Substitutions in a minibinder against gamma-glutamylcyclotransferase

The target is gamma-glutamylcyclotransferase from Alphaproteobacteria.

Target sequence: MTFLYFAYGSNMLTERLRARCKSAKPNGIAIAANHKLVFEKRSIDKSGKATLVRTEGVDTPGVVFEIAENERHCLDAFEGFKQDKPDDPTRYGRDDNFQIQLVASDSVTTATTYLANKSENGLKPYDWYLALLIAGAVQHGLDPDHIKNSETGQVR

Starting binder sequence: MSKKLDLSGLTRAALKVIAKSIIAYYKSRESKGLPPHFSREELIDLLAKILAKYKGGADAEEIKKELEAKKGNDEIFKYVEKALEE

This is the structural model for those sequences.
Amino acid sequence: MTFLYFAYGSNMLTERLRARCKSAKPNGIAIAANHKLVFEKRSIDKSGKATLVRTEGVDTPGVVFEIAENERHCLDAFEGFKQDKPDDPTRYGRDDNFQIQLVASDSVTTATTYLANKSENGLKPYDWYLALLIAGAVQHGLDPDHIKNSETGQVR
Amino acid sequence: MSKKLDLSGLTRAALKVIAKSIIAYYKSRESKGLPPHFSREELIDLLAKILAKYKGGADAEEIKKELEAKKGNDEIFKYVEKALEE
Repeated sequence: MTFLYFAYGSNMLTERLRARCKSAKPNGIAIAANHKLVFEKRSIDKSGKATLVRTEGVDTPGVVFEIAENERHCLDAFEGFKQDKPDDPTRYGRDDNFQIQLVASDSVTTATTYLANKSENGLKPYDWYLALLIAGAVQHGLDPDHIKNSETGQVR
Repeated sequence: MSKKLDLSGLTRAALKVIAKSIIAYYKSRESKGLPPHFSREELIDLLAKILAKYKGGADAEEIKKELEAKKGNDEIFKYVEKALEE
């Protein structure tokens, strides 16, 4: 038994995800409609990490992975999600019914994803973190330009 | 600038994909006449650190000096790509 995971951040890189969830298999690319990629999740290292915020008319691409259900706890640990504190403002929360549009089939389905419980302005991602997002996007044939544009806050 | 680069926990396979993807992306922007996301200095620093980790903890500063000495980006990319196949 497996579940679908929508990755839009540093976990888009297959080899990074498989280091923690060895069953992870890429299952195409998808669009989070009406969601904007921002770096507004505070990290313990004081940088901003990726999250999505609902924004009408803005779409964010990502990668769908199929993962064995018995590895869901591995993914939770990797994302820093705690089931006993699902709303902890310092952590990601888990959404098991996040709506995505599959690009290959042009159909809508749901997947597990992780979203910041608290969004903070003024944070900036480190260059190495952006490099992970760019690498994951390139690996799966996504255009990484949206990543750098979101980092600067500029739309071009 | 003193930015922490954290490559801990990345497998050799992940490091290889990261380096190859950064190179491919940089080449793609150059071929389109678009400004790079990484300056030449940032690109060299990032690739040197990735390659040092890939080689089991080789000296990133020595690799950086090797890359800085290359004639241009094509020679940097060839050097890195060859090392990733070894």

Every structure and effect described here is computed, and none is confirmed by experiment.

1. How does predicted affinity change when the starting binder receives the substitution I18T? It rises, and this variant becomes the parent, the best design so far and the basis for the next step. In the binder's first helix, Ile18 lies against the target's Leu13, Leu132 and Ala135, whereas Thr18 sits on Ala131 and Ala135. Binder Leu10 also gains target Leu132, while binder Asp6 loses target Trp128. The smaller threonine may let the helix settle more comfortably against the target's alanines.

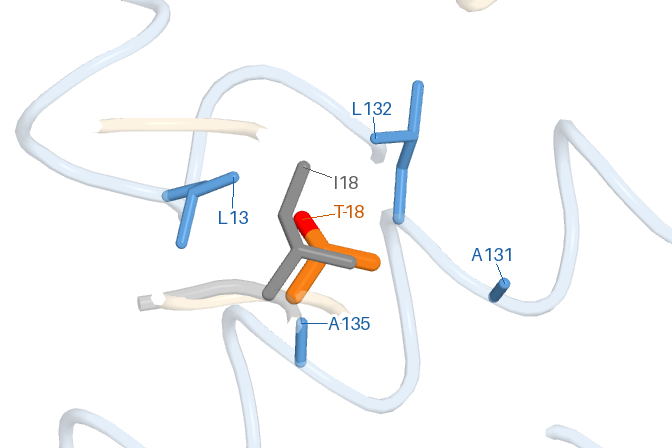
I18T, with the old side chain in gray, the new one in orange, and target Leu13, Ala131, Leu132 and Ala135 in blue. Throughout, dashed lines are the polar contacts of just the one model drawn; the text goes by what most predictions agree on, which may be fewer bonds.

2. Say A14E is built into the parent: is the prediction a gain, a loss or no real change in binding? A large loss, so the parent stays. Binder Ala14, in the first helix, rests against target Glu15, but with glutamate there the binder cannot be placed reliably. Both the added bulk and repulsion from Glu15 could contribute.

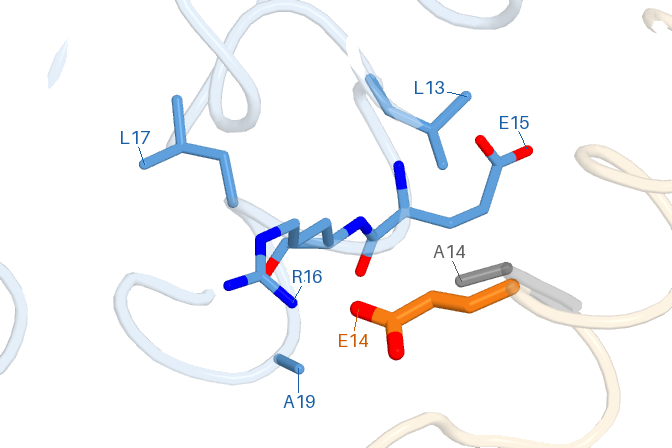
A14E beside target Leu13, Glu15, Arg16 and Ala19.

3. Imagine a binder that differs from the parent only by H37D: how does its predicted affinity compare? It is lower, and the substitution is dropped. The binder's loop residue His37 touches target Lys148, while the aspartate variant has no dependable docked position. An acid might seem a good partner for lysine, but target Asp145, which hydrogen-bonds to His37 in the starting design, may repel it.

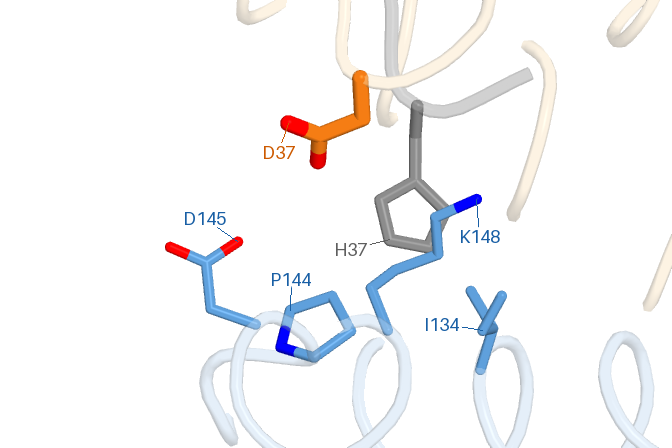
H37D with target Ile134, Pro144, Asp145 and Lys148.

4. How do Y25V and K70A together affect the computed favorability of binding? It goes up, and both enter the parent. In the binder's first helix, Tyr25 touches target Pro144 and hydrogen-bonds to Asp145; Val25 gives up that bond and meets Ile134 and Pro144. Binder position 70, in a loop, has no persistent target contact before or after. The binder shifts, so that its Asp6 regains target Trp128, its His37 hydrogen-bonds to the backbone of target Pro144, and its Phe38 reaches target Leu130. A shorter side chain at 25 may permit this seating, though this step cannot separate the two substitutions.

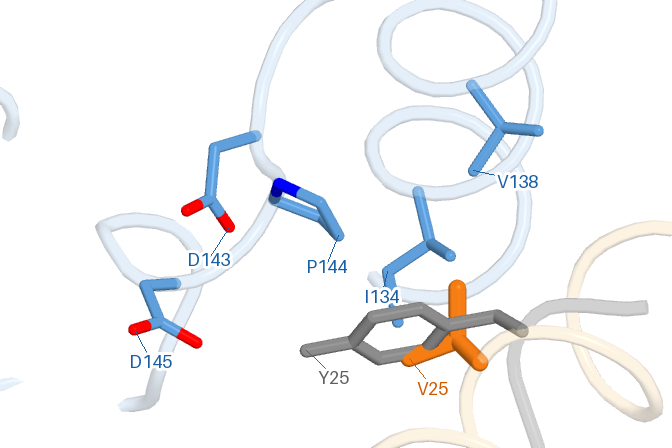
Y25V with target Ile134, Val138, Pro144 and Asp145.

5. Could you say whether F38E is a favorable change for binding? No, it is predicted to be strongly unfavorable, and it is not kept. From a binder loop, Phe38 covers target Asp127, Leu130, Ala131 and Ile134; with Glu38, no convincing complex emerges. Glutamate probably fails to cover this largely nonpolar patch, and it would bring a like charge toward Asp127.

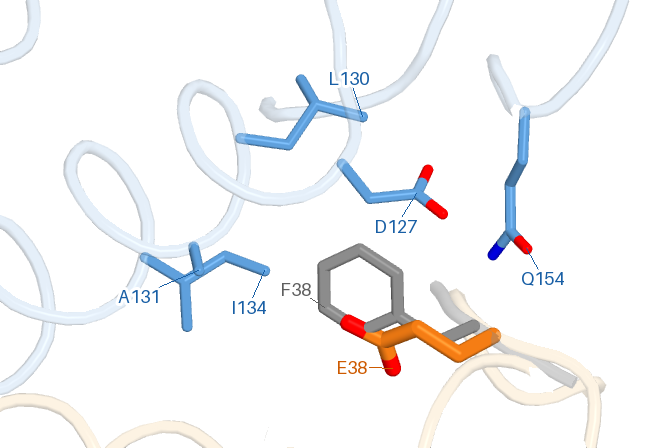
F38E, overlaid on the parent's pose, with target Asp127, Leu130, Ala131 and Ile134.

6. Relative to the parent, is the A14L variant modelled as a tighter or a looser binder? Much looser, so alanine remains. The first-helix contact between binder Ala14 and target Glu15 gives way to an uncertain placement of the whole binder. Since uncharged leucine fares poorly just as glutamate does, lack of room is a likelier shared cause than charge.

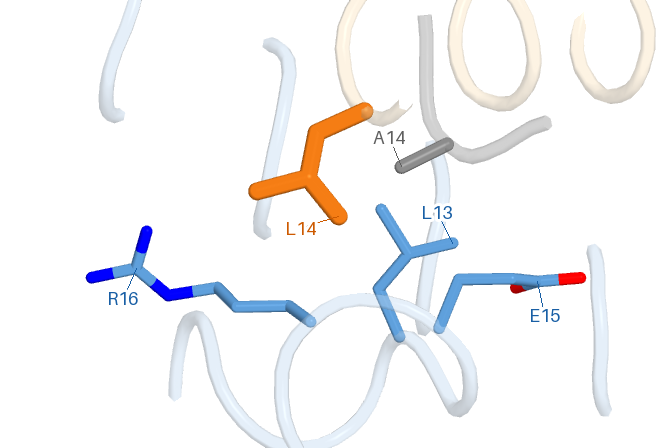
A14L beside target Leu13, Glu15 and Arg16.

7. What happens to predicted affinity when P36L and F38D are combined? It falls sharply, and neither is retained. In the parent's loop, Pro36 has no lasting contact with the target, whereas Phe38 spans the target patch from Asp127 to Ile134. The variant cannot be docked with confidence. Trading the ring for an acid echoes step 5, but losing proline's rigidity may also matter.

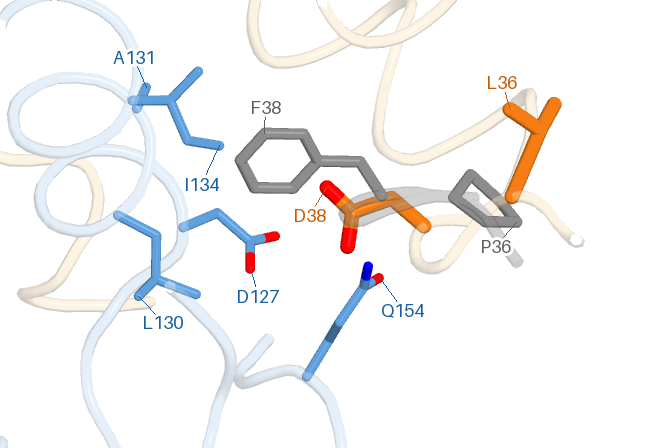
F38D and P36L, overlaid on the parent's pose, with target Asp127, Leu130, Ala131 and Ile134.

8. Suppose the binder receives D6E and A14P: does modelled binding gain, lose or stay level? It loses heavily, and the parent is unchanged. Binder Asp6, in a loop, lies against target Trp128, and binder Ala14 against target Glu15; the variant's arrangement is too uncertain to assign contacts. Proline could distort the first helix, although the longer acid at position 6 cannot be ruled out as a cause.

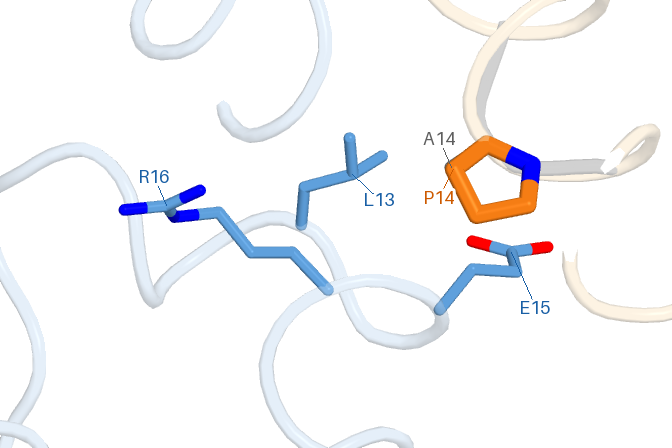
A14P, overlaid on the parent's pose, with target Leu13, Glu15 and Arg16.

9. Picture the parent with S21L as its only difference: how does the expected affinity compare? It is much higher, making this the new parent. Binder Ser21, in the first helix, touches target Ala135 and Val138, while Leu21 keeps Ala135 and reaches Gln139. Nearby, binder Val17 moves from target Leu13 to Glu15, binder Ile22 gains target Ile134, and binder Val25 exchanges target Ile134 and Pro144 for Val138. Leucine probably fills space along the target helix that serine leaves open, and it is also the better helix former.

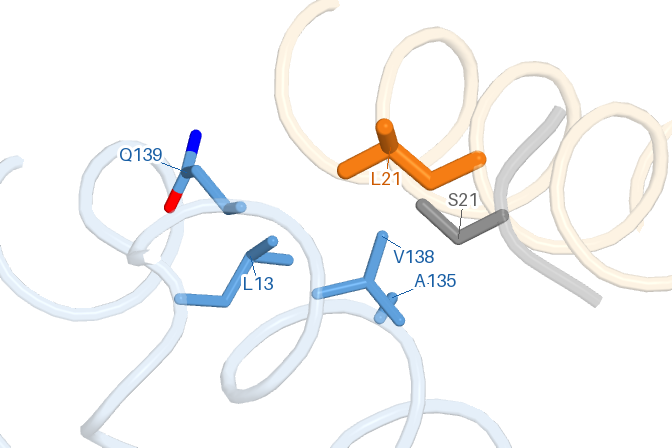
S21L with target Leu13, Ala135, Val138 and Gln139.

10. What does V25Y do to the predicted favorability of binding? It goes down steeply, so valine stays. Binder Val25 touches target Val138, and the restored tyrosine adds Pro144 without recovering its earlier hydrogen bond to Asp145. The binder shifts, separating its Phe38 from target Leu130 and its Leu46 from target Trp128. A large ring on this part of the first helix seems to cost packing elsewhere, which supports a role for Y25V in step 4.

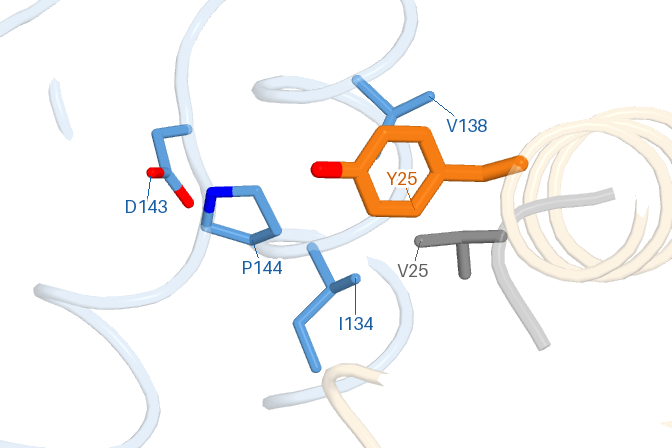
V25Y with target Ile134, Val138, Asp143 and Pro144.

11. Would you call T18F favorable for binding the target? No, the prediction is unfavorable, and threonine is kept. Binder Phe18 retains Thr18's contacts with target Ala131 and Ala135 and adds Leu132. However, binder Ile22 loses target Ile134, and binder Leu46 loses target Ala131. The ring may prop the first helix away from the target, consistent with threonine also outdoing the larger isoleucine.

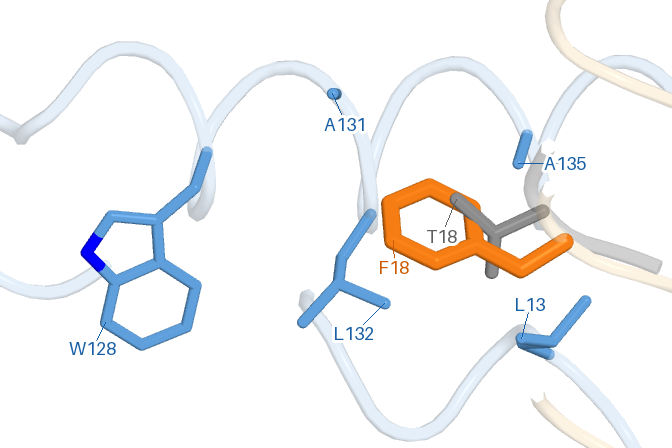
T18F with target Trp128, Ala131, Leu132 and Ala135.

12. Is the E42L variant predicted to bind more tightly or more loosely than the parent? Far more loosely, and it is set aside. Glu42, in the binder's second helix, lies near the like-charged target Asp127, so removing its charge might look helpful. Yet the leucine variant finds no well-defined position on the target. The contacts do not explain this result.

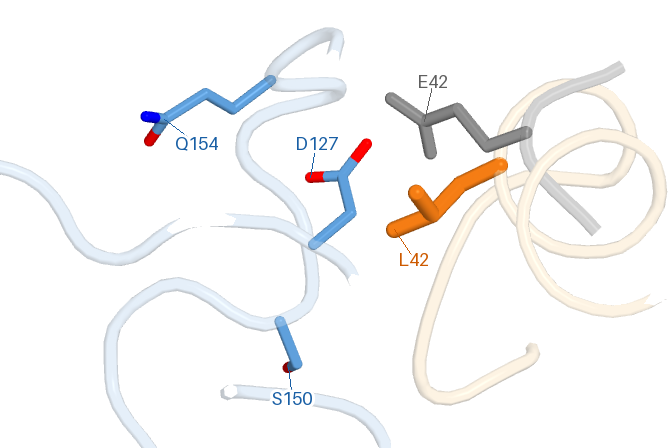
E42L with target Asp127, Ser150 and Gln154.

13. How does computed affinity respond to I22R? It drops a long way, and the parent stands. From the first helix, binder Ile22 nestles against target Ala131 and Ile134, whereas arginine leaves the binding arrangement unresolved. This nonpolar surface probably cannot accommodate a long side chain whose charge needs water or a partner.

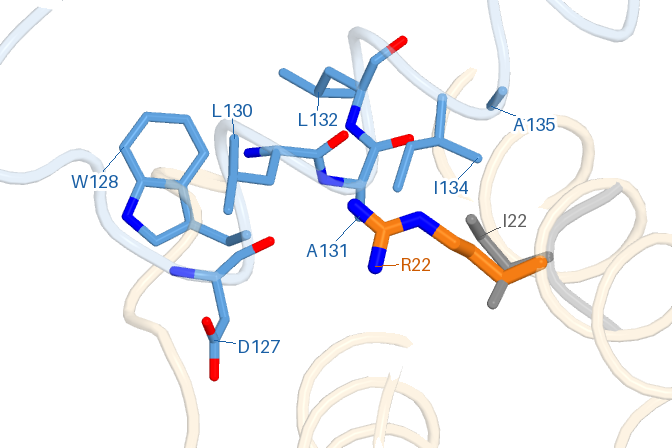
I22R, overlaid on the parent's pose, with target residues including Leu130, Ala131, Ile134 and Ala135.

14. Say F38Y is introduced: gain, loss or no real change in predicted binding? A large loss, so phenylalanine remains. Binder Phe38 reaches from its loop to target Asp127, Leu130, Ala131 and Ile134, but the tyrosine variant yields no trustworthy complex. The only addition is a hydroxyl group, which suggests that the site is too snug or too nonpolar to accept it.

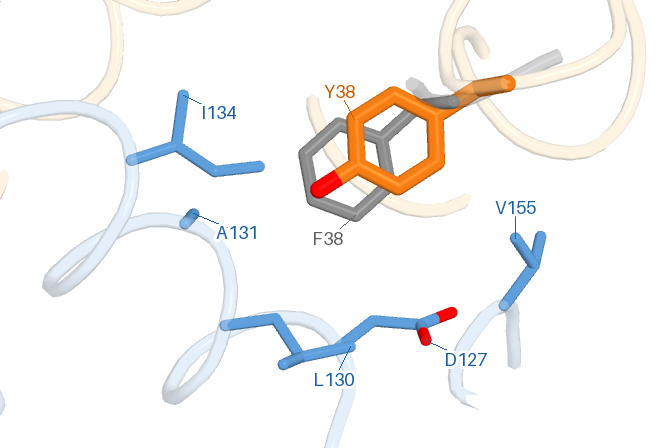
F38Y with target Asp127, Leu130, Ala131, Ile134 and Val155.

15. Consider a version of the parent carrying T18F and S28K: how does its modelled affinity compare? It is far lower, and both are discarded. Binder Phe18 again adds target Leu132 to Ala131 and Ala135, while binder Ile22 and Leu46 lose target Ile134 and Ala131, respectively. Binder position 28, also in the first helix, makes no consistent target contact as serine or lysine. The deeper fall than with T18F alone points to an added cost from S28K, which the contacts leave unexplained.

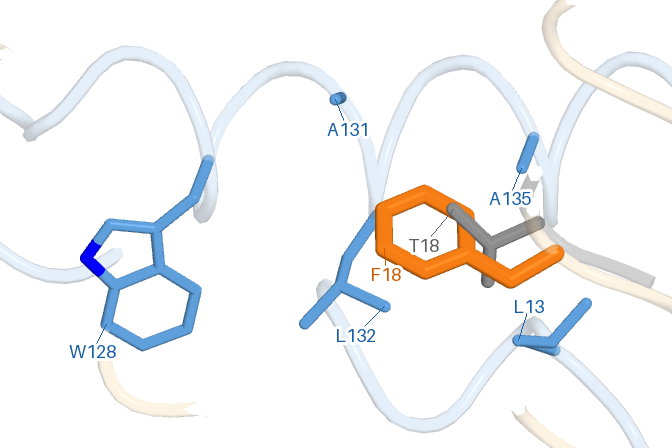
T18F in the double variant, with target Leu13, Trp128, Ala131, Leu132 and Ala135.

16. How is the computed favorability of binding affected by V17A? It goes down greatly, and valine is retained. Binder Val17, in the first helix, leans on target Glu15, whereas Ala17 keeps no stable contact and the binder changes position. Valine's branched side chain may be needed to brace this part of the helix against the target.

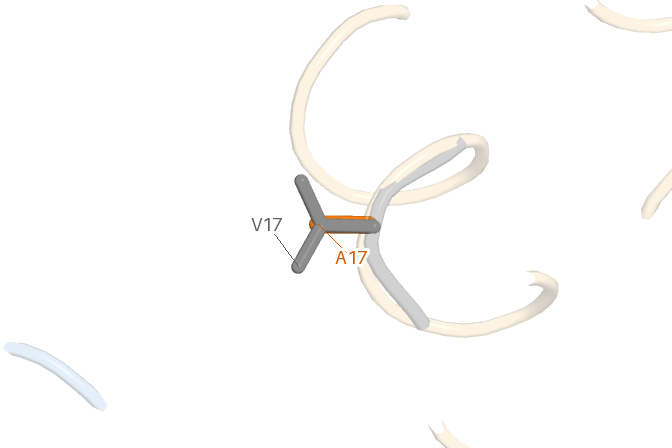
V17A, with the parent overlaid on the new pose and no target residue near enough to draw.

The best design overall carries I18T, S21L, Y25V and K70A. It is predicted to bind far better than the starting binder, and its interface is modelled with confidence.

Final binder sequence: MSKKLDLSGLTRAALKVTAKLIIAVYKSRESKGLPPHFSREELIDLLAKILAKYKGGADAEEIKKELEAAKGNDEIFKYVEKALEE

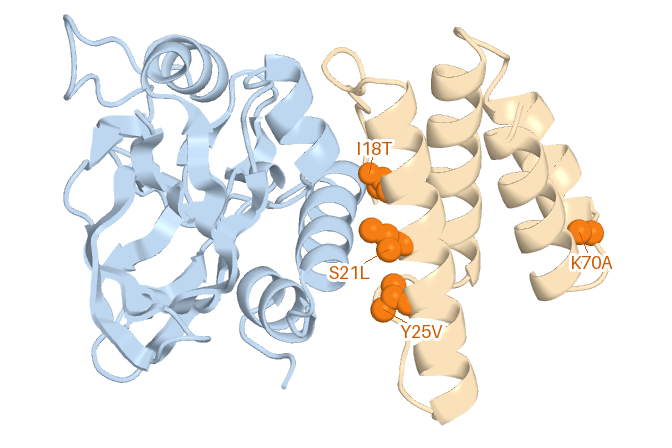
The final complex, with the target in pale blue, the binder in pale orange and the side chains that differ from the start as orange spheres.

The predictions favor a binder whose first helix fits closely along the target's mostly nonpolar helical face, from Ala131 to Gln139. Size matters position by position. On the binder, they favor tiny Ala14 and branched Val17 beside target Glu15, compact Thr18 over target Ala131 and Ala135, and longer Leu21 reaching target Gln139. Further along, nonpolar Ile22 suits target Ala131 and Ile134, and short Val25 suits target Val138.

Beyond that helix, the predictions favor binder Phe38 on the patch around target Leu130 and Ile134, and binder His37 beside target Pro144, Asp145 and Lys148. The final model also has a salt bridge from binder Arg29 to target Asp145 and a backbone hydrogen bond between binder Lys4 and target Trp128. Binder Leu10 meets target Arg16 and Leu132, and binder Leu46 meets target Trp128 and Ala131. No step tests positions 4, 10, 29 or 46.

The binder changes that the predictions disfavor are added bulk at 14, alanine at 17, aromatic rings at 18 or 25, arginine at 22, and acids at 37 or 38. Even tyrosine at 38 and leucine at 42, which look harmless or helpful on chemistry alone, carry large predicted costs.